Antibody Fv designs against a NIPSNAP family containing protein

Target: MKTIQLRTYTIVDGEFDAFLEWWKEWMPRVRAAAGFGIEFAYAVRESNQFVWAVSIEGDEAAFLELESTYMASEGRAEAFAGVPQRVAVSKVGFVEALA

Starting Fv (heavy chain H: and light chain L:, each numbered sequentially): VH: QVQLVQSGAEVKKPGASVKLSCKASGFTFTSSNISWVRQAPGQGLEWMGEISTDEDAANYAQKFQGRVTITADTSTSTAYMELSSLRSEDTAVYYCARVDHIVTVIGGISIYSYIDSWGQGTLVTVSS VL: DIQMTQSPSSLSASVGDKVTITCHASQGISDDLAWYQQKPGKAPKPLIYAASNLASGVPSRFSGGGSGADYTLTISSLQPEDFATYYCQQGYNDAYTFGQGTKVEIK

Predicted complex (target, then binder):
């Protein structure tokens, strides 16, 4: 069983390229080290949006528990150390993959 | 059981600041956004802003930009709202609220936002 | 900002009446509309999300409809506990807004 969370960000005006550089440097390996997979990641430049999805093998309760551990992890803290806030709004929800 | 428990009533003088707290329990704090909504006596609901707790990202209504600061502490599952330069018009009940995002596939993928749980409210009175 | 205008601002009705409240958005909001019920001295509670879906525990006499910029809340047979103020709220953009409210009073 795979649980997938869709993540939709609006990025702070003028911060898009810096956000992408930081995301590419940190998120794939920090998420993987925490036990998440990344299903896809898309930059939507015309609207300053970044849309991506993370996953685990397990149910929604297992996902939320692992996410709670990840949010308190040293790896996440290191990734965000000294990083200015570049995400203006985050909207997340669980989805089902059909393809 | 989802709960949002807010700090107690405040009485402030014009020009002061107030910082309210909202302690969350019964859900994964970083899986939801926390909004702040106020209601002046006899008036309607007014959205002030919200924090995306997973990204520590605050977004404010234009009316409050520059006077409001919304923060969260994930280690204590607590959101905060600070409003500065208080005026008598800021007398209101202030609610924190959990925003849920519902993903549907009707006509494509859509993300809808609604407030599924509200705190008990905190009365802030601004008077000289 | 997307402005939300409710109609009527108040109404008087009897138990058993059908009540319809409308909410107009200043632009299309793609069904990203919620309805809340508030009684005096209490926090609001959710009724409808995504224009037409009942929130958990909400009686089936409540229904939501509409699309684009125009939405409705209907109470098919008003009950004593339904006398309250009702608010719509758009969530379409990143800056949510509420309608001004509709007070439903006992006649």
């Amino acid at each position: 069983m795979k649980t997938i969370q869709l993540r939709t960000y609006t990025i702070v005006d003028g911060e898009f390229d810096a956000f992408l550089e930081w995301w590419k440097e940190w998120m794939p390996r920090v998420r993987a080290a925490a036990g998440f997979g990344i299903e896809f990641a898309y930059a939507v430049r015309e609207s300053n949006q970044f849309v991506w999805a993370v996953s685990i093998e397990g149910d929604e309760a297992a996902f939320l528990e692992l996410e709670s551990t990840y949010m308190a992890s040293e790896g996440r803290a290191e990734a965000f150390a000294g990083v200015p806030q570049r995400v203006a709004v985050s909207k997340v929800g669980f989805v089902e993959a059909l393809a | 059981q989802v709960q949002l428990v807010q700090s107690g009533a405040e009485v402030k003088k014009p020009g002061a600041s107030v910082k309210l707290s909202c302690k969350a329990s019964g859900f994964t704090f970083t899986s939801s956004n926390i909004s702040w909504v106020r209601q002046a006596p006899g008036q309607g609901l007014e959205w002030m802003g919200e924090i995306s707790t997973d990204e520590d990202a605050a977004n404010y209504a234009q009316k409050f930009q520059g006077r409001v600061t919304i923060t969260a502490d994930t280690s204590t599952s607590t959101a905060y709202m600070e409003l500065s330069s208080l005026r008598s018009e800021d007398t209101a009940v202030y609610y924190c609220a959990r925003v849920d995002h519902i993903v549907t596939v009707i006509g494509g993928i859509s993300i809808y936002s609604y407030i599924d749980s509200w705190g008990q409210g905190t009365l802030v009175t601004v008077s000289s | 900002d997307i402005q939300m205008t409710q109609s009527p601002s108040s109404l008087s009705a009897s138990v058993g009446d059908k009540v319809t409240i409308t909410c107009h958005a200043s632009q299309g909001i793609s069904d990203d509309l919620a309805w809340y019920q508030q009684k005096p001295g209490k926090a609001p509670k959710p009724l409808i999300y995504a224009a037409s879906n009942l929130a958990s525990g909400v009686p089936s006499r409540f229904s939501g409809g509409g699309s684009g910029a125009d939405y409705t809340l209907t109470i098919s047979s008003l009950q004593p506990e339904d006398f309250a103020t009702y608010y719509c709220q758009q969530g379409y953009n990143d800056a949510y807004t509420f309608g001004q409210g509709t007070k439903v009073e006992i006649k």

All structures and binding changes described here are computed, and none is measured.

Mutant 1. Predicted binding after H:p.Ser113Phe is worse than that of the template, the best design so far and initially the starting Fv. H:Ser113 in CDR-H3 only grazes target Lys91. The mutant has no reliable pose, so crowding by the ring is just one possible cause.

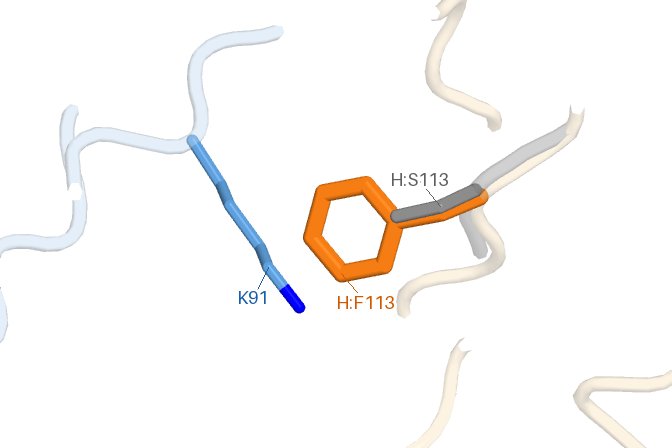
H:p.Ser113Phe beside target Lys91, with the old side chain gray, the new one orange and target residues blue, as in all close-ups. In every panel, a dashed line is a polar contact in that particular model; the text counts only contacts that most of the models share.

Mutant 2. Modelling H:p.Asp54Phe/H:p.Ser113Thr/L:p.Asn93Gln suggests essentially unchanged binding, and the template stays. H:Asp54 in CDR-H2 forms a salt bridge with target Arg7, a backbone hydrogen bond to Arg76 and a hydrogen bond to Ser90. H:Phe54 instead lies against target Arg7, Glu67, Tyr70 and Met71, so packing may offset the lost bonds. The other two positions still only brush target Lys91.

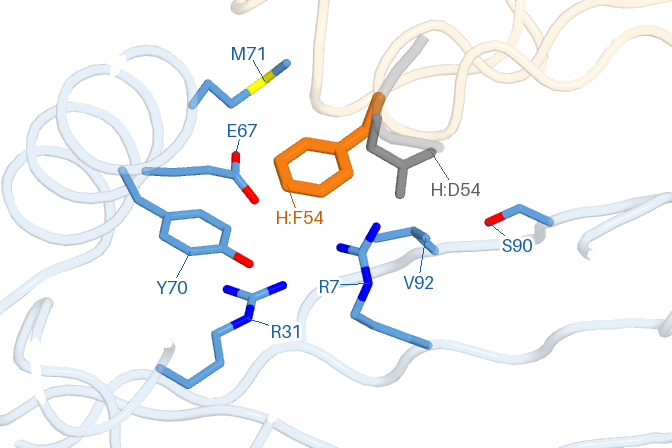
H:p.Asp54Phe with target Arg7, Glu67, Tyr70 and Met71.

Mutant 3. The predicted effect of H:p.Thr28Pro/H:p.Ser52Ala/H:p.His101Asn on binding is about neutral, and the changes are dropped. H:Pro28 in CDR-H1 keeps the contact with target Leu64. H:Ala52 still touches target Ser90 but lacks the hydroxyl that bonded to its backbone. In CDR-H3, H:Asn101 trades packing on target Lys91 for contact with Val92 and a hydrogen bond to its backbone. Gain and loss may cancel.

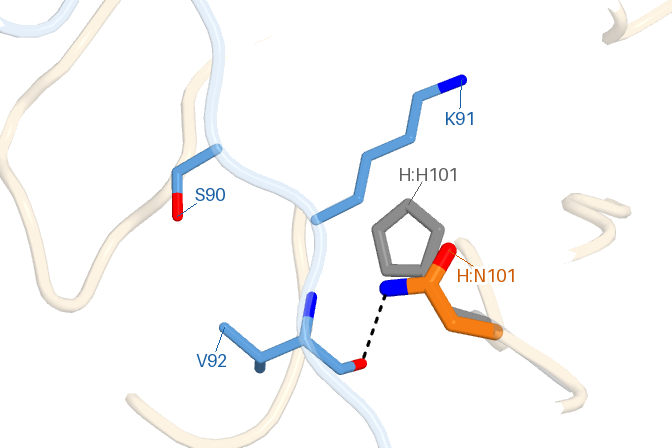
H:p.His101Asn with target Ser90, Lys91 and Val92.

Mutant 4. Against the template, H:p.Asp54Asn/H:p.Glu55Gly/L:p.Asp94Thr is predicted to bind far worse. In the template, H:Asp54 and H:Glu55 both pair with target Arg7, while L:Asp94 in CDR-L3 pairs with target Lys91. Removing all three charges, along with the packing of H:Glu55, plausibly costs too much, although no dependable pose shows this.

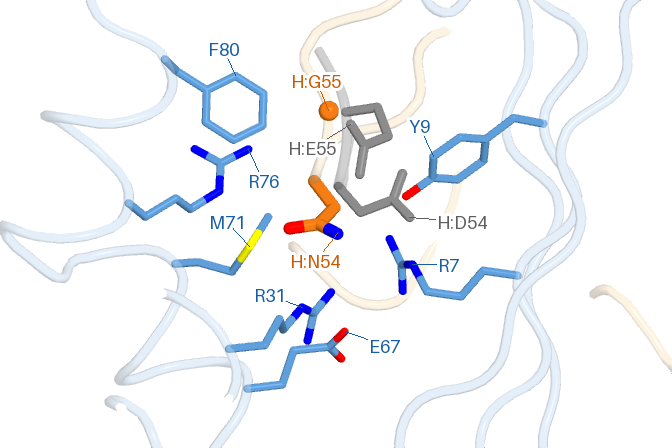
H:p.Asp54Asn/H:p.Glu55Gly with target Arg7, Tyr9, Arg76 and Phe80.

Mutant 5. With H:p.Ala57Thr/L:p.Tyr92Pro/L:p.Tyr96Lys, computed affinity falls sharply. H:Ala57 rests against target Val87 and Ala88, and both CDR-L3 tyrosines skim target Lys91. The mutant's pose is uncertain. A branched side chain may fit poorly, proline may distort the loop, or the new lysine may repel target Lys91.

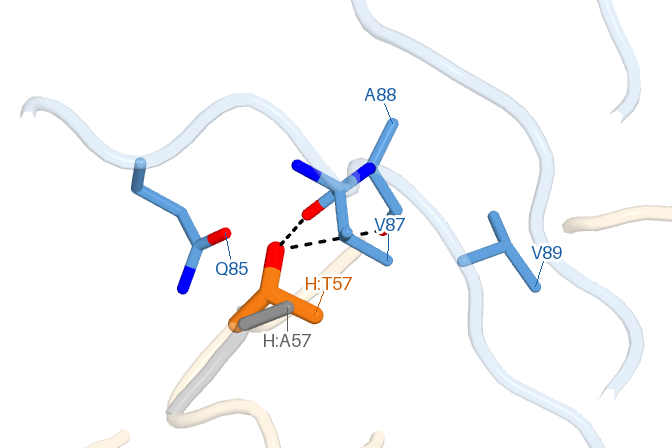
H:p.Ala57Thr with target Gln85, Val87, Ala88 and Val89.

Mutant 6. Predicted binding after H:p.Ala58Pro/L:p.Ala95Pro/L:p.Tyr96Trp is far worse than that of the template. H:Ala58 and L:Tyr96 make only glancing contact with target Ala88 and Lys91 respectively, and L:Ala95 makes no lasting contact. These contacts do not explain the loss, and no trustworthy pose emerges. The prolines may disturb the shape of their loops.

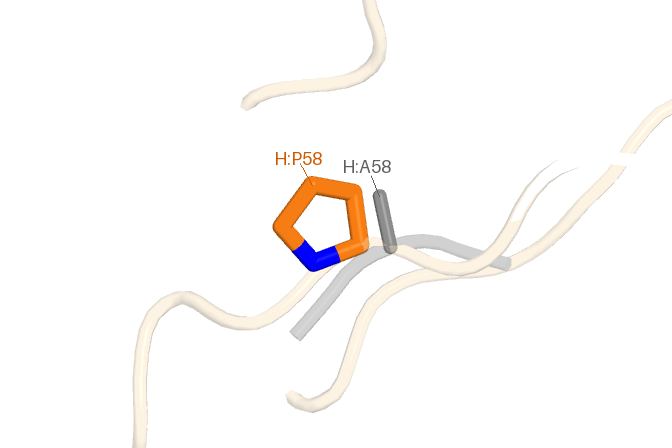
H:p.Ala58Pro, with no target residue near enough to draw.

Mutant 7. Modelling H:p.Asp56Asn suggests binding is about unchanged, so the template stays. The backbone hydrogen bond from this CDR-H2 position to target Gln85 fades to a faint contact. Neither that bond nor the negative charge appears essential.

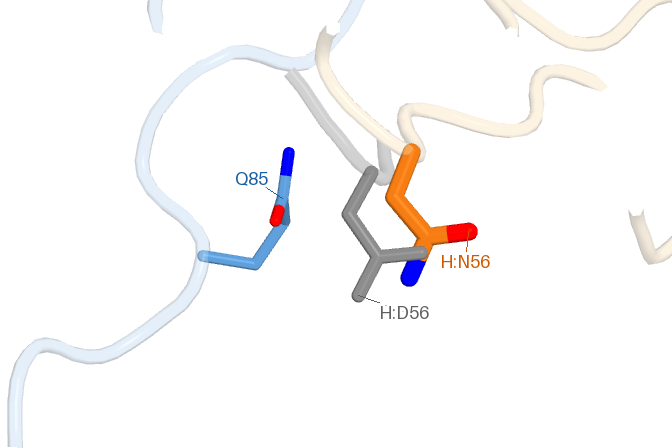
H:p.Asp56Asn beside target Gln85.

Mutant 8. The predicted effect of H:p.Glu55Leu/H:p.His101Tyr/H:p.Ile111Leu on binding is favorable, and this becomes the template. H:Leu55 gives up the salt bridge to target Arg7, the hydrogen bond to Tyr9 and the Ser90 contact. It nestles among target Tyr9, Val87 and now Phe80, keeping its backbone bond to Gln85. This largely nonpolar pocket may suit leucine better than a carboxylate. H:Tyr101 stays against target Lys91, and H:Leu111 in CDR-H3 shifts from target Leu6 to Thr8. The individual contributions are unresolved.

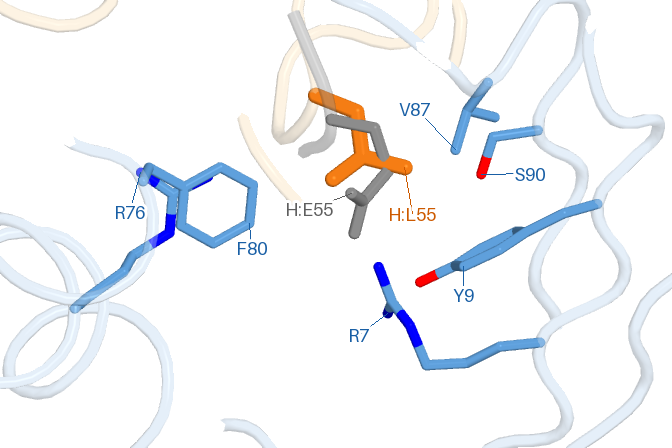
H:p.Glu55Leu with target Arg7, Tyr9, Phe80 and Val87.

Mutant 9. Compared with the new template, H:p.Asp54Ile/H:p.Ala57Lys/H:p.Ile109Thr is predicted to bind far worse. Isoleucine removes the remaining salt bridge to target Arg7, and lysine puts a long, charged side chain where alanine meets target Val87. Either could be costly, but the mutant cannot be placed reliably. H:Ile109 in CDR-H3 hardly reaches target Leu6.

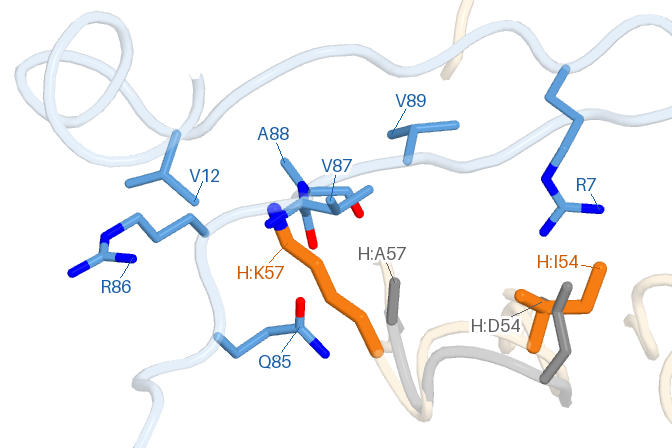
H:p.Asp54Ile/H:p.Ala57Lys with target Arg7, Gln85, Val87 and Ala88.

Mutant 10. With H:p.Ser52Asn/H:p.Leu111Phe/L:p.Gly91Arg, computed affinity drops steeply. H:Asn52 sits closer against target Ser90, and H:Phe111 spreads from target Thr8 onto Leu6, Lys91 and Val92. L:Arg91 loses the glycine's marginal contact with target Lys91. The added packing does not explain the result, though a bulky cation near that lysine might.

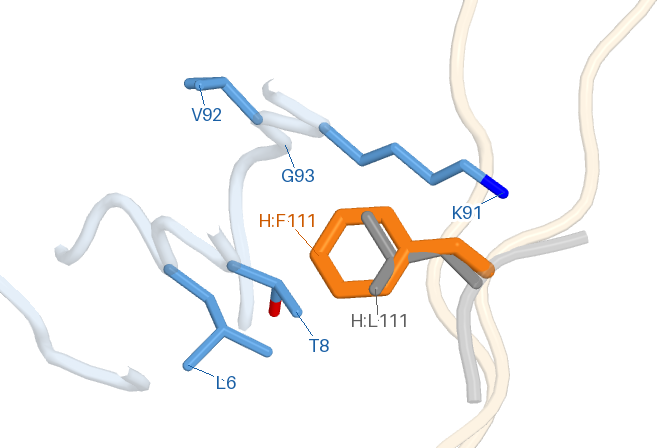
H:p.Leu111Phe with target Leu6, Thr8, Lys91 and Val92.

Mutant 11. Predicted binding after H:p.Asp54Ser/H:p.Asp56Val/L:p.Tyr96Leu is worse than that of the template. H:Ser54 keeps the contacts with target Met71 and Arg76 but offers Arg7 only a hydrogen bond. H:Val56 retains the backbone bond to target Gln85, while L:Leu96 falls away from the target. Elsewhere, H:Ala57 slips from target Val87 to Gln85. The lost charge pair and the lost tyrosine are both possible causes.

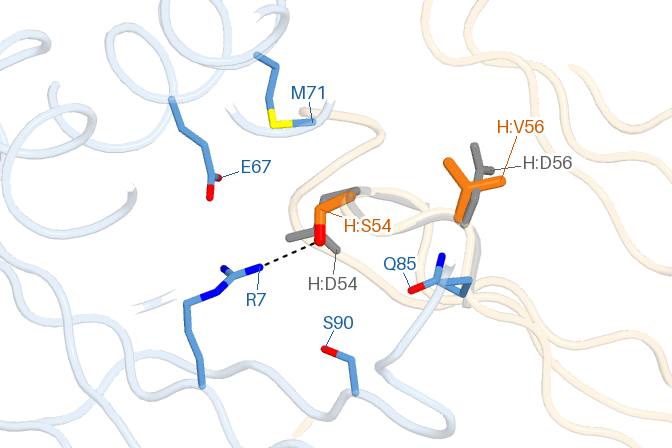
H:p.Asp54Ser/H:p.Asp56Val with target Arg7, Met71 and Gln85.

Mutant 12. Modelling H:p.Asn59Trp suggests far better binding, and the change joins the template. Both the old and new CDR-H2 side chains lie against Val89, on a target strand. The partner is the same, so the likely explanation is that a broad indole ring covers this nonpolar side chain better than a small amide does.

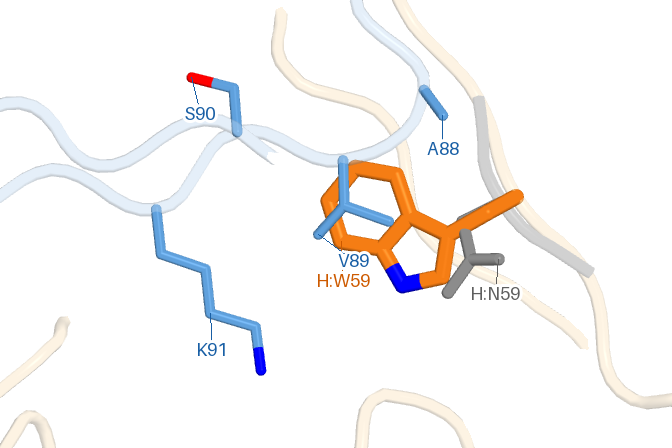
H:p.Asn59Trp with target Ala88, Val89, Ser90 and Lys91.

Mutant 13. The predicted effect of H:p.Thr28Phe/H:p.Val103Phe/H:p.Ile109Asn on binding is favorable, and all three changes are carried forward. H:Phe28 extends along a target helix from Leu64 to Glu65 and Ser68. In CDR-H3, H:Phe103 keeps target Val95 but loses Leu6 and Gly93, and H:Asn109 has no persistent contact. Wider coverage of the helix is a plausible source of the gain, but it is not tested alone.

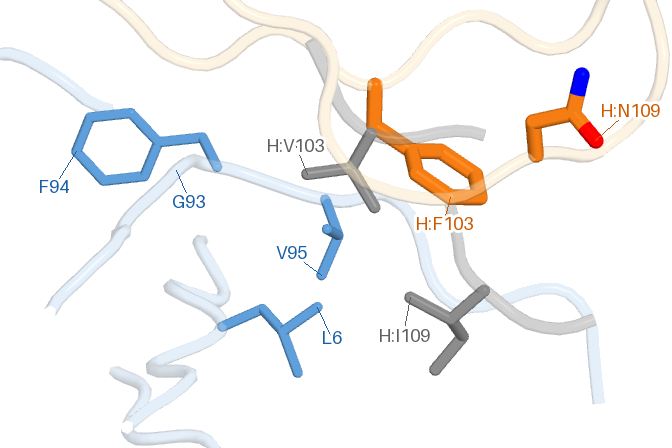
H:p.Val103Phe/H:p.Ile109Asn with target Leu6, Gly93, Phe94 and Val95.

Mutant 14. Against the template, H:p.Asp54Gln/H:p.Ala57Gly/L:p.Tyr96Leu is predicted to bind worse. H:Gln54 hydrogen-bonds to target Arg7 and Glu67, relieving a like-charge approach to Glu67 but giving up the salt bridge. H:Gly57 loses target Val87, and L:Leu96 again leaves the target. L:Gly91 and L:Asn93 gain backbone bonds to target Lys91, while L:Asp94 loses its salt bridge there. The new bonds apparently do not make up for these losses.

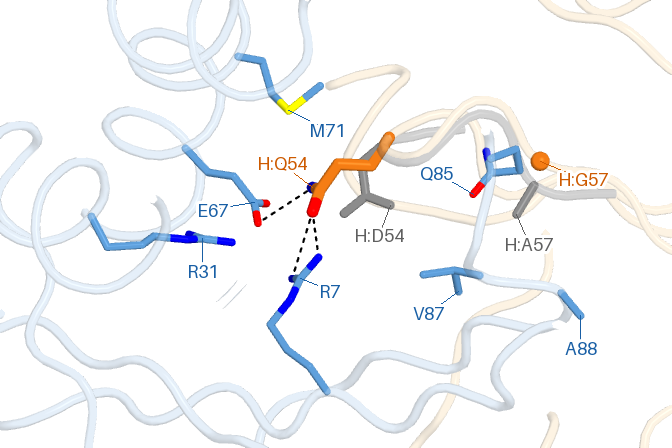
H:p.Asp54Gln/H:p.Ala57Gly with target Arg7, Glu67, Gln85 and Val87.

Mutant 15. With H:p.Leu111Ile, computed affinity is roughly maintained, and the template keeps leucine. In this background H:Leu111 touches target Leu6, Lys91, Val92 and Gly93. H:Ile111 touches only target Thr8, but H:Phe103 picks up Thr8, Val92 and Gly93. The two CDR-H3 residues seem able to share this surface in either arrangement.

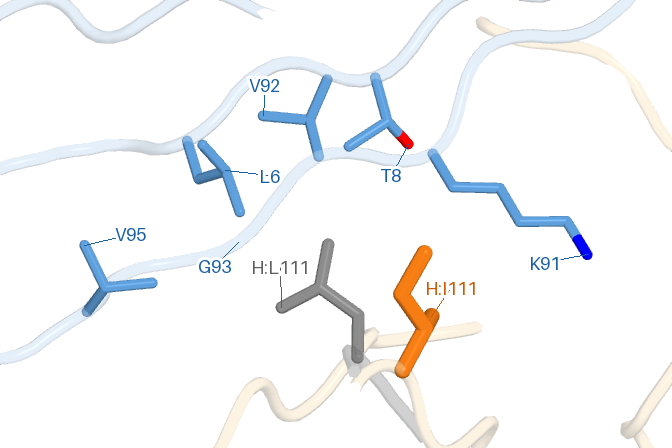
H:p.Leu111Ile with target Leu6, Thr8, Lys91, Val92 and Gly93.

Mutant 16. Predicted binding after H:p.Phe28Trp/H:p.Leu55Phe/L:p.Asp94Glu is far worse than that of the template. Both larger rings keep the same target partners as their predecessors. L:Glu94 still touches target Val89 but loses the Lys91 salt bridge, and H:Ala57 loses target Val87. A new hydrogen bond from H:Ser31 to target Glu67 does not compensate. The longer acid may be misplaced, or the rings may crowd their sites.

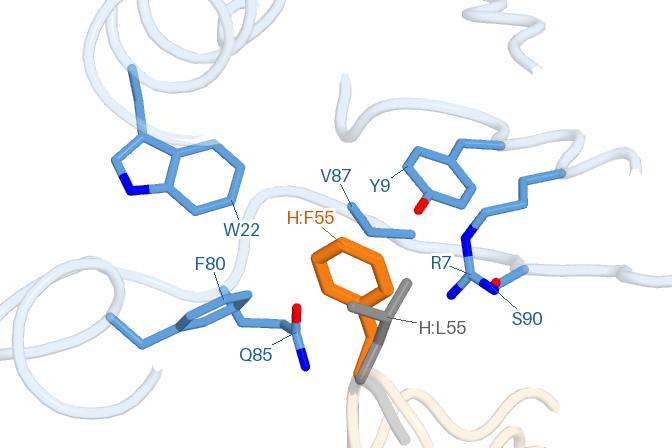
H:p.Leu55Phe with target Tyr9, Phe80, Gln85 and Val87.

The best design overall is mutant 13, which carries H:p.Thr28Phe/H:p.Glu55Leu/H:p.Asn59Trp/H:p.His101Tyr/H:p.Val103Phe/H:p.Ile109Asn/H:p.Ile111Leu. It is predicted to bind far better than the starting Fv, with a confidently modelled interface.

Final Fv: VH: QVQLVQSGAEVKKPGASVKLSCKASGFFFTSSNISWVRQAPGQGLEWMGEISTDLDAAWYAQKFQGRVTITADTSTSTAYMELSSLRSEDTAVYYCARVDYIFTVIGGNSLYSYIDSWGQGTLVTVSS VL: DIQMTQSPSSLSASVGDKVTITCHASQGISDDLAWYQQKPGKAPKPLIYAASNLASGVPSRFSGGGSGADYTLTISSLQPEDFATYYCQQGYNDAYTFGQGTKVEIK

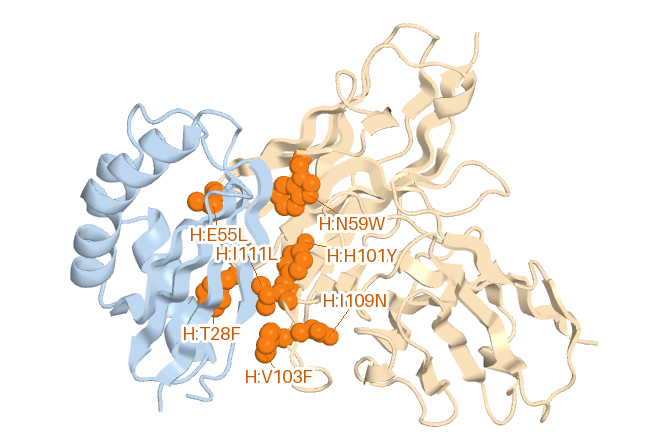
The final complex, with the target pale blue, the binder pale orange and side chains that differ from the start as orange spheres.

The predictions favor nonpolar coverage of this target's strands and neighboring helices. The clearest case is tryptophan at H:59 over target Val89, the only gain from a single change. Support from combined changes extends to leucine at H:55 among target Tyr9, Phe80 and Val87, phenylalanine at H:28 along the Leu64 helix, and aromatics at H:101 and H:103 against target Lys91 and Val95. Leucine and isoleucine serve about equally at H:111.

The predictions also favor keeping L:Asp94 opposite target Lys91 and H:Asp54 opposite target Arg7, although a mutant with phenylalanine at H:54 holds level. H:Ala57 and L:Tyr96 are best left alone, since every mutant altering either fares worse, always alongside other changes. Phenylalanine at H:113 is disfavored on its own. Prolines at H:58 or in CDR-L3, new positive charges near target Lys91, and larger rings at H:28 and H:55 appear only in losing combinations, so they warrant caution without being individually to blame.